A tryptophan, lying in a short strand just after a glutamate and a tyrosine, is the most distinctive residue of this site on a Knr4/Smi1-like domain-containing protein from Dysgonomonas. The site takes in several β-strands and a loop near the N-terminus, and the binder is a helical miniprotein of 67 residues. All structures and binding effects here are predicted, and none has been measured.

Target: MKNNQVVFNGIHDGKMTLPKDFAVLFPKMTRLLDKAYKVEFTLNGNQRFRQYIWTLNGGSTIGWLCKLEHCVPQGRNIIPEHILLSQNMGGIVEYWLEDNTMEAESFIDANQFTFSLVDSTVGIGGWEQNYADECKLQGIEPMDTSDFLTFALEANGNTTFYNHKTKEVFVYLHDDYSPFEITPHKGHPLCTIYQYDKAPTFVDFVETLAGQWLQVIESKN

Starting binder: MSDFLRELLEEIEDPPDSPEDRLKIAYDFLSKSGRVFTLSQVFNLLFSLPRASNYEEIYDILEDAFE

In silico complex, binder last:
């Protein structure tokens, strides 16, 4: 068998009961997930997935494909909120959205992954040398990138990460572009580290993402 | 056209009315075909079938995945 082939092992009812702590921490995400039709399936004997499907007015659909991970990778300083999210919702590895179903982009647009524990890595997602070089050029002391965990990767190489001590979220925008309201982090060089104005913490990021998708699902026409 | 695909779709007298029912066709295809699929083929089926609007689209999506 070639290493790019998979075996489909089965499907299961994806009905989900979220723990009370999840609903308290992530009320918008809870509401979004409760509205989804859910199916679980298994690939290659042990890789579990859940698909979330939301049906829109007019019958078209949008959705997420999430990887279900119960093991927490060692040595990465993953915050409890991230673990709670990923163990109950999963890590988003694919999505679909109709071209005309959302006025604004969402945080997961063009992402190769978001939240997946196994794909989350220490640091800022491979930008460490570029970040250090830009800071040196401008006489700015760089932050210690070992304090960060990268939890999202865009196809263009931009990364999203949090500081595990403060739970603040940042994004590396190597091309100085975002469709969202952003501010360069405290005098840092352009084309390096920015903050989302409306999503300063991990919980805020998660809830803002949920709100972006709820706006489409709950829009009045 | 594969005999398997014809038999699978002949058991469906009317097109499925909902994306969820169309997704169940994808699951039946994946579980009953006896074939090995790439990850891309699995994801394409799971994303494409809920969006199909008629039998011809369902058949085309399944036939493409069968190859």
């Amino acid at each position: 068998m070639k290493n790019n082939q998979v075996v489909f092992n089965g499907i299961h009812d994806g009905k989900m009961t979220l723990p009370k702590d999840f609903a308290v921490l992530f009320p918008k995400m809870t509401r979004l997930l409760d509205k989804a039709y859910k199916v679980e399936f298994t690939l290659n004997g042990n890789q579990r997935f859940r698909q979330y499907i939301w049906t829109l007015n007019g019958g078209s659909t949008i959705g997420w494909l999430c990887k279900l991970e119960h093991c927490v990778p060692q040595g990465r300083n993953i915050i409890p909120e991230h673990i709670l999210l990923s163990q109950n919702m999963g890590g988003i590895v694919e999505y679909w959205l109709e071209d005309n179903t959302m006025e604004a982009e969402s945080f997961i647009d063009a992402n190769q992954f978001t939240f997946s524990l196994v794909d989350s890595t220490v640091g800022i997602g491979g930008w460490e040398q570029n970040y250090a070089d830009e800071c040196k050029l401008q006489g700015i002391e760089p932050m210690d990138t070992s304090d960060f965990l990268t939890f999202a990767l865009e196809a263009n190489g931009n990364t999203t990460f949090y500081n595990h001590k403060t739970k603040e979220v940042f994004v590396y925008l190597h091309d100085d572009y975002s469709p969202f309201e952003i501010t360069p982090h405290k005098g840092h060089p352009l084309c390096t580290i920015y903050q989302y104005d409306k999503a300063p913490t991990f919980v805020d990021f998660v809830e803002t993402l949920a709100g972006q998708w709820l706006q489409v699902i709950e829009s009045k026409n | 056209m594969s005999d398997f695909l014809r038999e699978l779709l002949e058991e469906i007298e009317d097109p499925p009315d909902s994306p969820e029912d169309r997704l169940k066709i994808a699951y039946d295809f994946l579980s009953k075909s006896g074939r090995v699929f790439t990850l891309s083929q699995v994801f394409n089926l799971l994303f494409s079938l809920p969006r199909a609007s008629n039998y011809e689209e369902i058949y085309d999506i399944l036939e493409d995945a069968f190859e």

Every substitution is made in the binder, and each variant is built on and compared with the incumbent, the best design so far. The first incumbent is the starting binder, which has no reliable pose on the target.

## Leu39→Val

Leu39→Val, in helix 3, ranks level with the starting binder. Valine is shorter and β-branched, but neither design docks convincingly, so there are no contacts to compare. Leucine stays.

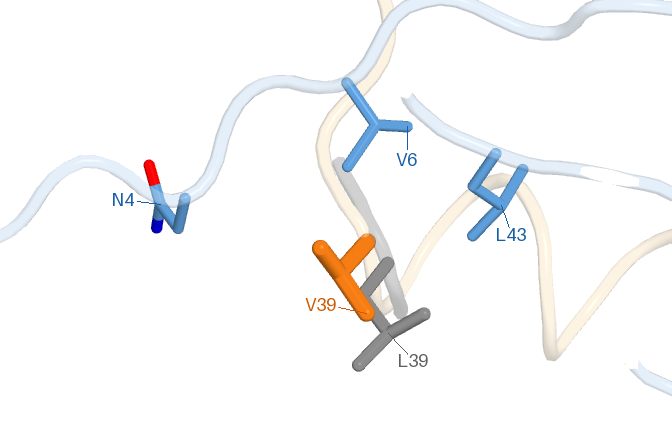
Leu39→Val near target Asn4, Val6 and Leu43, with the old side chain gray, the new one orange and the target's residues blue. The close-ups each come from a single predicted structure, whose polar contacts are dashed; the discussion ignores those that don't recur across predictions.

## Leu39→Ile

Leu39→Ile also leaves the ranking about where it was. Moving the branch point while keeping leucine's volume does not settle the pose, and the starting binder remains the incumbent.

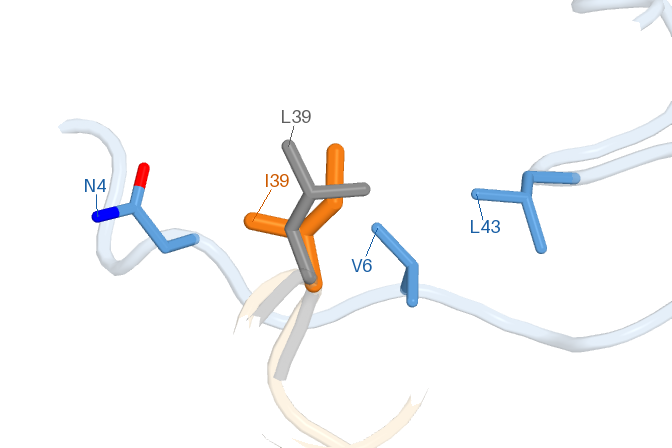
Leu39→Ile beside target Asn4, Val6 and Leu43.

## Leu46→Phe

Leu46→Phe, further along helix 3, outperforms the start in silico and becomes the incumbent. A credible pose now appears, in which Phe46 rests against target Gln51 and hydrogen-bonds to it through its own backbone. Leucine could offer the same backbone, so the gain presumably comes from the broad, rigid ring seating the helix on the target's strands.

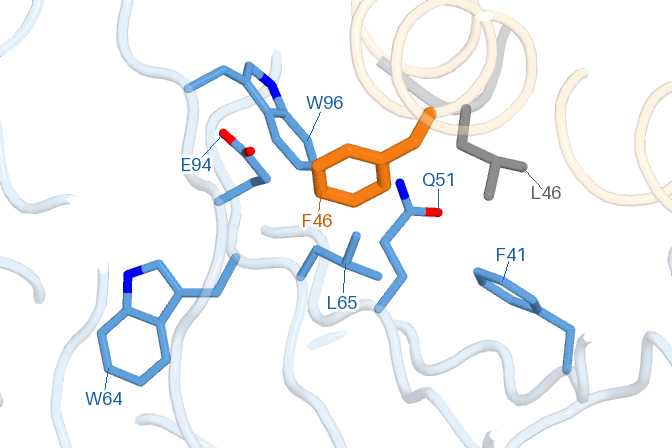
Leu46→Phe with target Phe41, Gln51, Trp64, Leu65, Glu94 and Trp96.

## Phe37→Lys

With Phe37→Lys, in the loop before helix 3, the design ranks far worse. Phe37 pairs its backbone with that of target Val6 and lays its ring on target Phe8, whereas the lysine variant has no dependable pose. A flexible, charged side chain is probably a poor partner for Phe8, and the backbone pairing may rely on that packing.

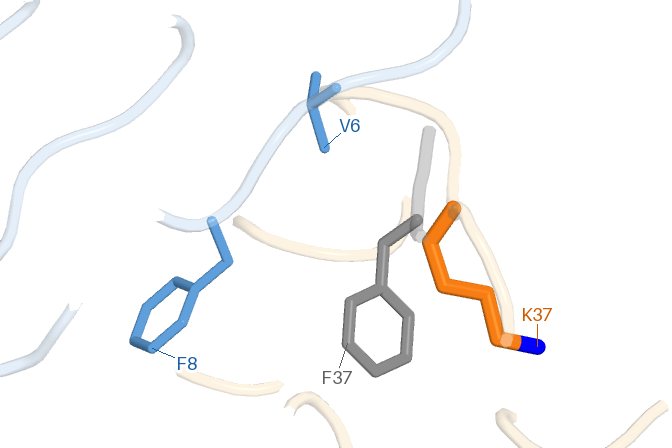
Phe37→Lys next to target Val6 and Phe8.

## Tyr27→Trp and Phe37→Ile

Together, Tyr27→Trp and Phe37→Ile underperform in silico. In the incumbent, Tyr27 of helix 2 touches target Ile11 and Val39 and hydrogen-bonds to target Gln51. Tryptophan adds bulk and drops the hydroxyl, while isoleucine removes the ring that meets target Phe8. The pose becomes uncertain, and either change could be responsible.

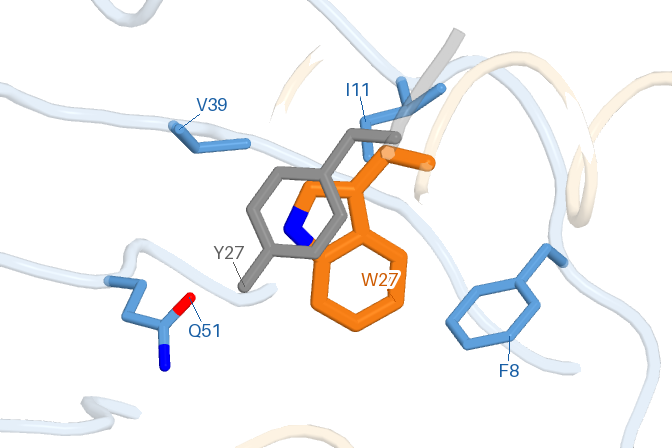
Tyr27→Trp with target Phe8, Ile11, Val39 and Gln51.

## Arg22→Ile and Val36→Ala

The pair Arg22→Ile and Val36→Ala ranks worse. Arg22, in helix 2, has no persistent contact with the target, but Val36 in the loop lies against target Gln5 and Val7. The variant no longer docks reliably. Alanine may be too short to cover those residues, though an effect of Arg22→Ile on the binder itself cannot be excluded.

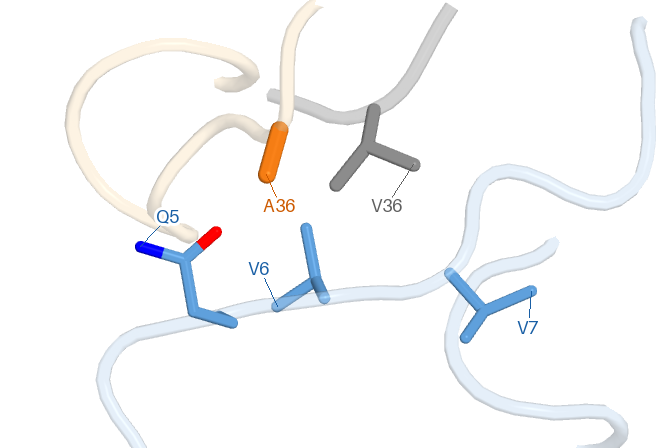
Val36→Ala beside target Gln5, Val6 and Val7.

## Leu30→Ile, Gly34→Ala, Leu39→Lys and Phe46→Tyr

Combining Leu30→Ile, Gly34→Ala, Leu39→Lys and Phe46→Tyr gives a variant that ranks far worse. Beforehand, Leu30 of helix 2 sits on target Phe8, Gly34 in the loop grazes target Val7, Leu39 makes a backbone pairing with target Asn4, and Phe46 meets target Gln51. Afterwards there is no trustworthy pose. A new charge at 39 or hydroxyl at 46 could be costly to bury, but the substitutions cannot be judged separately.

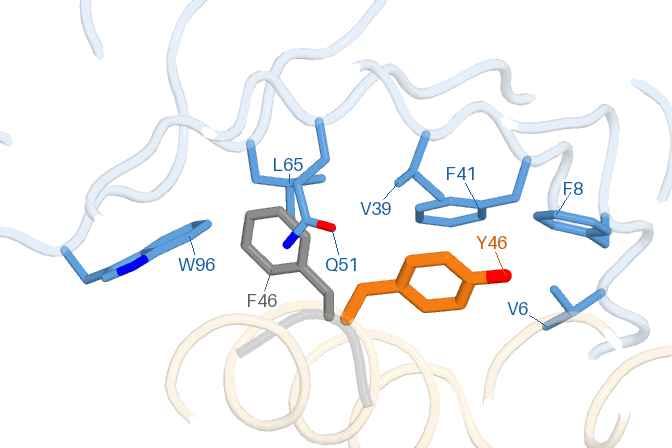
Phe46→Tyr among target Val6, Phe8, Val39, Phe41, Gln51, Leu65 and Trp96.

## Phe46→Ala

Phe46→Ala underperforms in silico by a wide margin. Phe46 both packs against target Gln51 and bonds to it through the backbone, and with only a methyl left the binder has no settled position. As with the original leucine, this suggests that the backbone bond needs the ring's support.

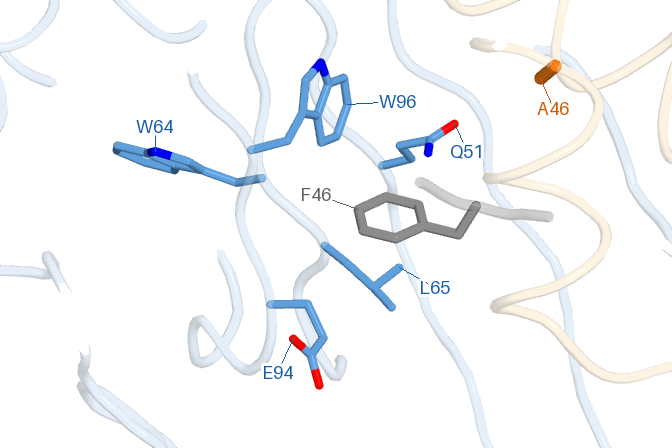
Phe46→Ala, laid onto the earlier design's pose, with target Gln51, Trp64, Leu65, Glu94 and Trp96.

## Pro19→Glu

The design ranks worse with Pro19→Glu, at the start of helix 2. Proline nestles against target Thr55 and Gly59, while the glutamate variant cannot be placed with confidence. A compact ring that stiffens the first turn of the helix may suit this close approach better than a mobile carboxylate.

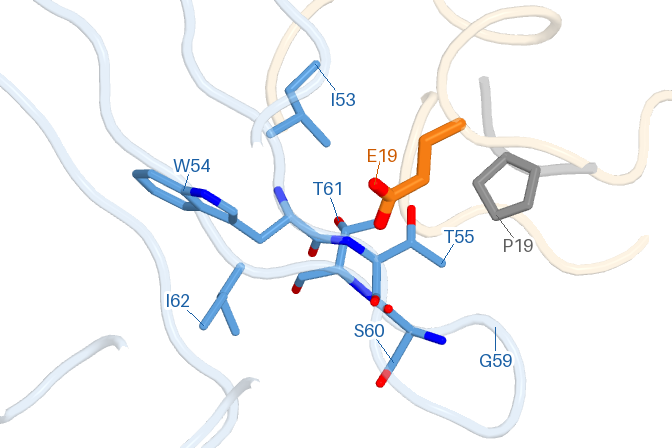
Pro19→Glu, laid onto the earlier design's pose, beside target Ile53, Trp54, Thr55 and Gly59 through Ile62.

## Ser31→Leu, Val36→Lys, Pro50→Val and Glu63→Ile

Made at once, Ser31→Leu, Val36→Lys, Pro50→Val and Glu63→Ile rank worse. In the incumbent, Ser31 of helix 2 touches target Ile11, and Val36 covers target Gln5 and Val7. Pro50 of helix 3 leans on target Trp96 with a backbone hydrogen bond to target Thr61, while Glu63 of helix 4 makes no lasting contact. The variant's pose is unreliable, so the contacts do not identify a cause. Leu46→Phe is still the only substitution carried forward.

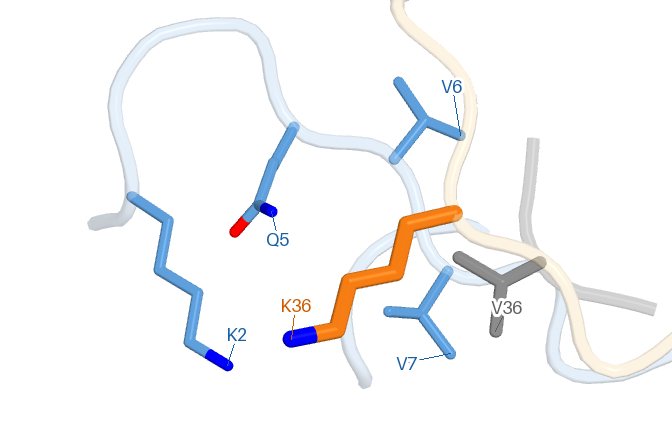
Val36→Lys with target Lys2, Gln5, Val6 and Val7.

## Ser31→Leu and Ser48→Glu

Ser31→Leu with Ser48→Glu outperforms the incumbent in silico, and both are kept. Where serine touches target Ile11, leucine reaches target Phe8 as well, a sensible match to this nonpolar part of the loop. Position 48, in helix 3, has no regular target contact in either form. The added packing is the more visible explanation, but glutamate may also help by favoring the helix.

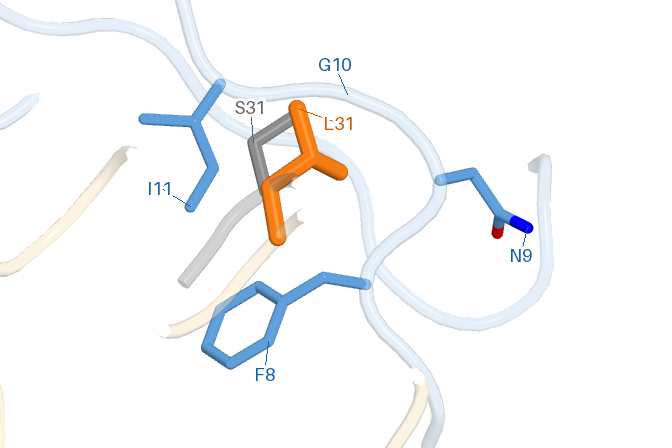
Ser31→Leu against target Phe8, Asn9, Gly10 and Ile11.

## Val36→Lys, Leu39→Ile, Val42→Ile and Phe47→Leu

The set Val36→Lys, Leu39→Ile, Val42→Ile and Phe47→Leu ranks better and takes over as incumbent. The pose shifts. Lys36 keeps valine's contacts with target Gln5 and Val7, probably using its aliphatic stem. Leu39 only brushes the target, whereas Ile39 packs against target Met1, Val6 and Leu43. Position 42 keeps target Leu43 and trades target Phe8 for Phe41. Leu47 retains phenylalanine's contact with target Trp96, adds target Thr61 and Ile62, and hydrogen-bonds to Thr61 through its backbone.

Elsewhere, binder Ser40 gains a hydrogen bond to target Glu94, and binder Phe43 gains packing and a backbone bond with target Gln51. In exchange, binder Pro19 leaves target Thr61, binder Tyr27 loses its bond to target Gln51, and binder Leu31 leaves target Ile11. Helix 3 seems to have found a closer fit, for which no single substitution can take the credit.

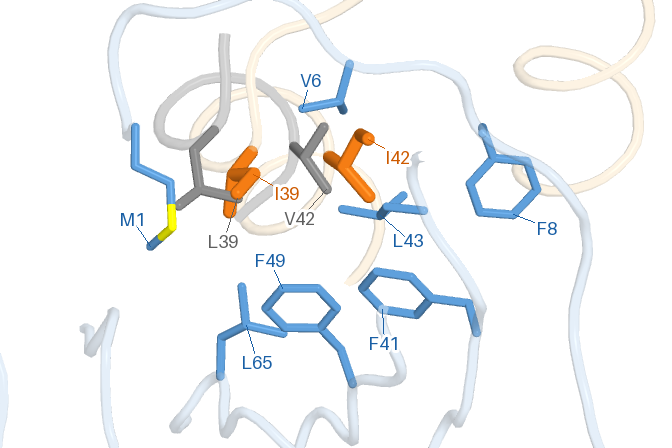
Leu39→Ile and Val42→Ile, with the old binder laid onto the new pose, among target Met1, Val6, Phe8, Phe41, Leu43, Phe49 and Leu65.

## Tyr27→Asp

Tyr27→Asp ranks better and is carried forward. By now the tyrosine only packs, against target Ile11 and Val39. Aspartate gives up Val39 but stays against Ile11 and hydrogen-bonds to its backbone. A short carboxylate is well suited to an exposed loop amide, which may explain the gain. Binder Leu31 also picks up target Asn9 and Gly10, and binder Ile42 reaches target Phe8, although binder Phe46 loses touch with target Val39.

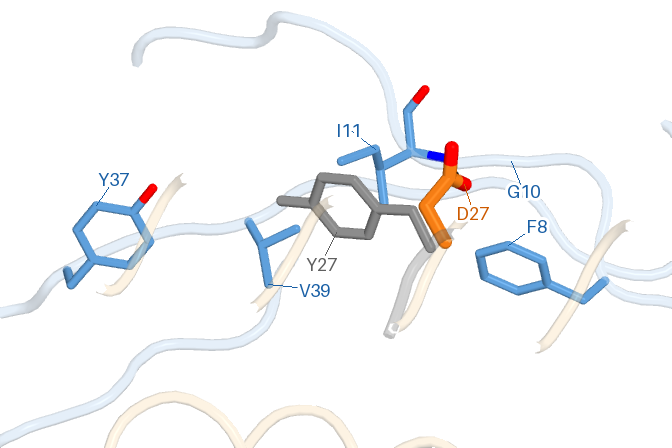
Tyr27→Asp with target Phe8, Gly10, Ile11, Tyr37 and Val39.

## Phe43→His

Phe43→His, in helix 3, ranks far worse. Phenylalanine fills a pocket formed by target Gln51, Gly63, Trp64, Leu65, Glu94, Tyr95 and Trp96. Histidine hydrogen-bonds to Gln51 but packs only against Leu65, Glu94 and Tyr95, losing Gly63 and both tryptophans. The smaller, polar ring apparently underfills the pocket, and a new contact between binder Leu47 and target Ile53 does not compensate.

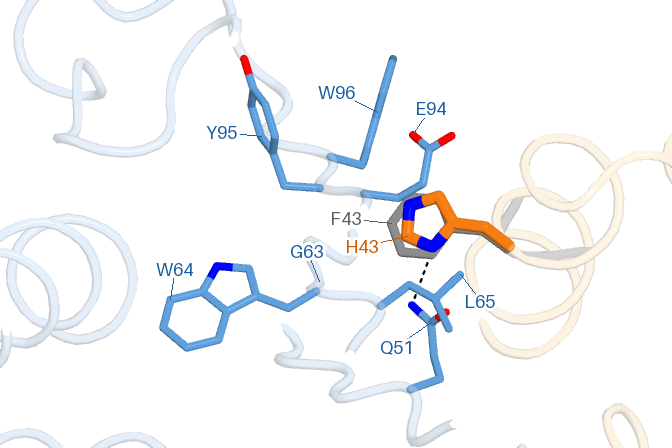
Phe43→His among target Gln51, Gly63, Trp64, Leu65, Glu94, Tyr95 and Trp96.

## Glu20→Lys

Glu20→Lys, in helix 2, makes little difference to the ranking. Glutamate lies against target Tyr37, which lysine merely skims. Tolerance of a reversed charge suggests a peripheral position, and the incumbent keeps Glu20.

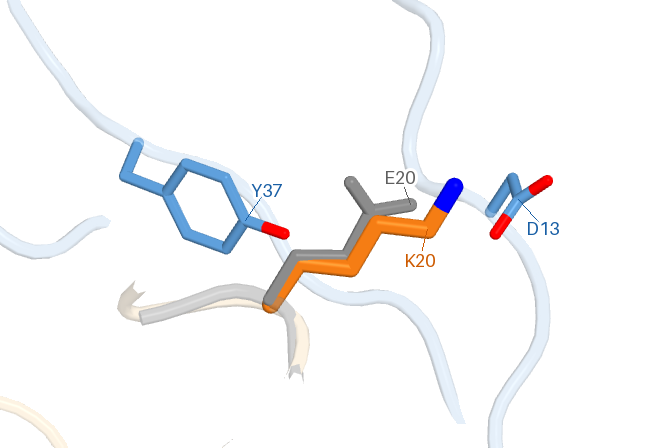
Glu20→Lys near target Asp13 and Tyr37.

## Pro50→Val

On its own, Pro50→Val outperforms the incumbent in silico and replaces it. In the shifted pose proline has no sustained target contact, while valine packs against target Ile53. Binder Lys36 gains a backbone hydrogen bond to target Gln5, binder Thr38 packs on that same residue, and binder Phe46 recovers target Val39. The new nonpolar contact plausibly steadies the end of helix 3. This substitution earlier belonged to a set that ranked worse, but it had different companions then, and proline had contacts to lose.

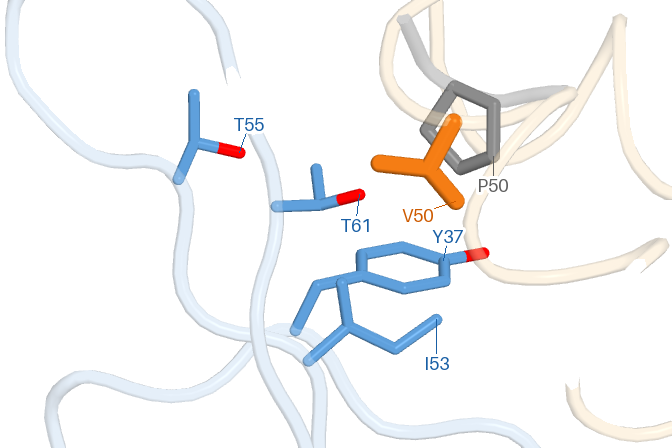
Pro50→Val with target Tyr37, Ile53, Thr55 and Thr61.

## Arg51→Ala

The ranking is essentially unchanged by Arg51→Ala, in helix 3. Arginine packs on and hydrogen-bonds to target Thr61, and alanine keeps only the packing. Binder Val50 gains a contact with Thr61 as binder Leu47 loses one. The arginine's hydrogen bond seems to contribute little, but with no improvement Arg51 stays.

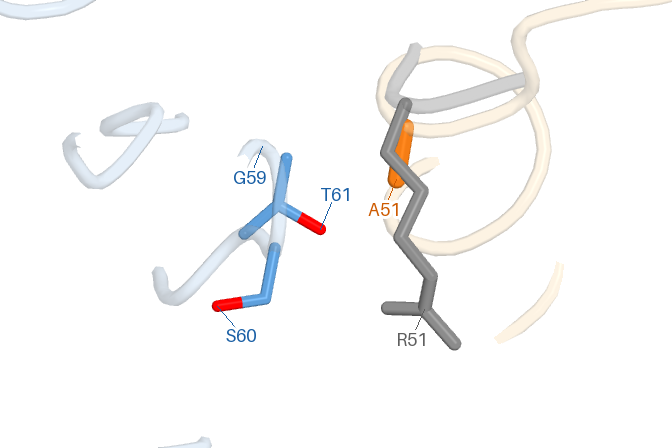
Arg51→Ala beside target Gly59, Ser60 and Thr61.

## Phe46→Thr

Phe46→Thr underperforms heavily in silico. In the incumbent the ring spans target Phe8, Ile11, Val39, Phe41 and Gln51, and threonine replaces all this with a hydrogen bond to Gln51. Binder Leu47 loses its packing and backbone bond with target Thr61, and binder Phe43 slips off target Gly63. New contacts appear, including a salt bridge from binder Arg51 to target Glu98, but they seem a poor exchange for the ring's nonpolar packing.

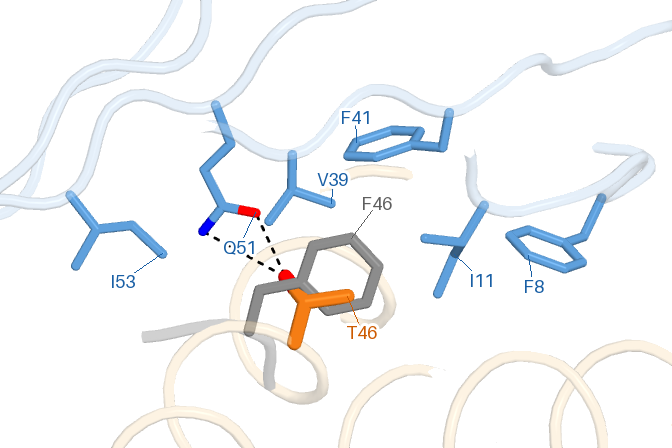
Phe46→Thr among target Phe8, Ile11, Val39, Phe41, Gln51 and Ile53.

## What this target wants from a binder

The best design overall is the incumbent established by Pro50→Val. It ranks far better than the start and has a confidently predicted interface. It carries Tyr27→Asp, Ser31→Leu, Val36→Lys, Leu39→Ile, Val42→Ile, Leu46→Phe, Phe47→Leu, Ser48→Glu and Pro50→Val.

Final binder: MSDFLRELLEEIEDPPDSPEDRLKIADDFLLKSGRKFTISQIFNLFLELVRASNYEEIYDILEDAFE

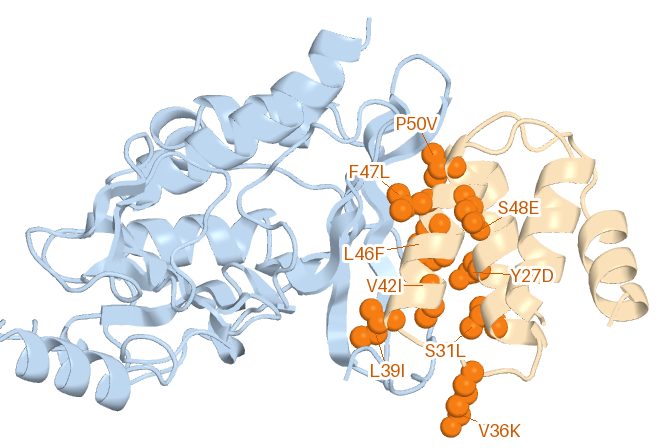
The final complex, with the target pale blue, the binder pale orange and the side chains that differ from the start shown as orange spheres.

Above all, the predictions favor phenylalanines at binder positions 43 and 46, the first in the pocket by target Trp64 and Trp96, the second bridging target Phe8 and the strands. Around them, helix 3 does well with branched aliphatic side chains: Ile39 on target Val6 and Leu43, Ile42 on target Phe8 and Phe41, Leu47 on target Ile53, Thr61, Ile62 and Trp96, and Val50 on target Ile53. Of these, only the valine's benefit is shown in isolation.

Along the target's N-terminal loop, the models favor binder Phe37 paired with the backbone of target Val6, the binder's Leu30 and Leu31 on target Phe8, and a short hydrogen-bond acceptor, binder Asp27, at the backbone of target Ile11. Binder positions 20 and 51 look tolerant.

The predictions argue against small or polar replacements at binder positions 43 and 46, even ones that hydrogen-bond to target Gln51. They also disfavor lysine at 37 and glutamate in place of Pro19, though both were tried only before the pose shifted.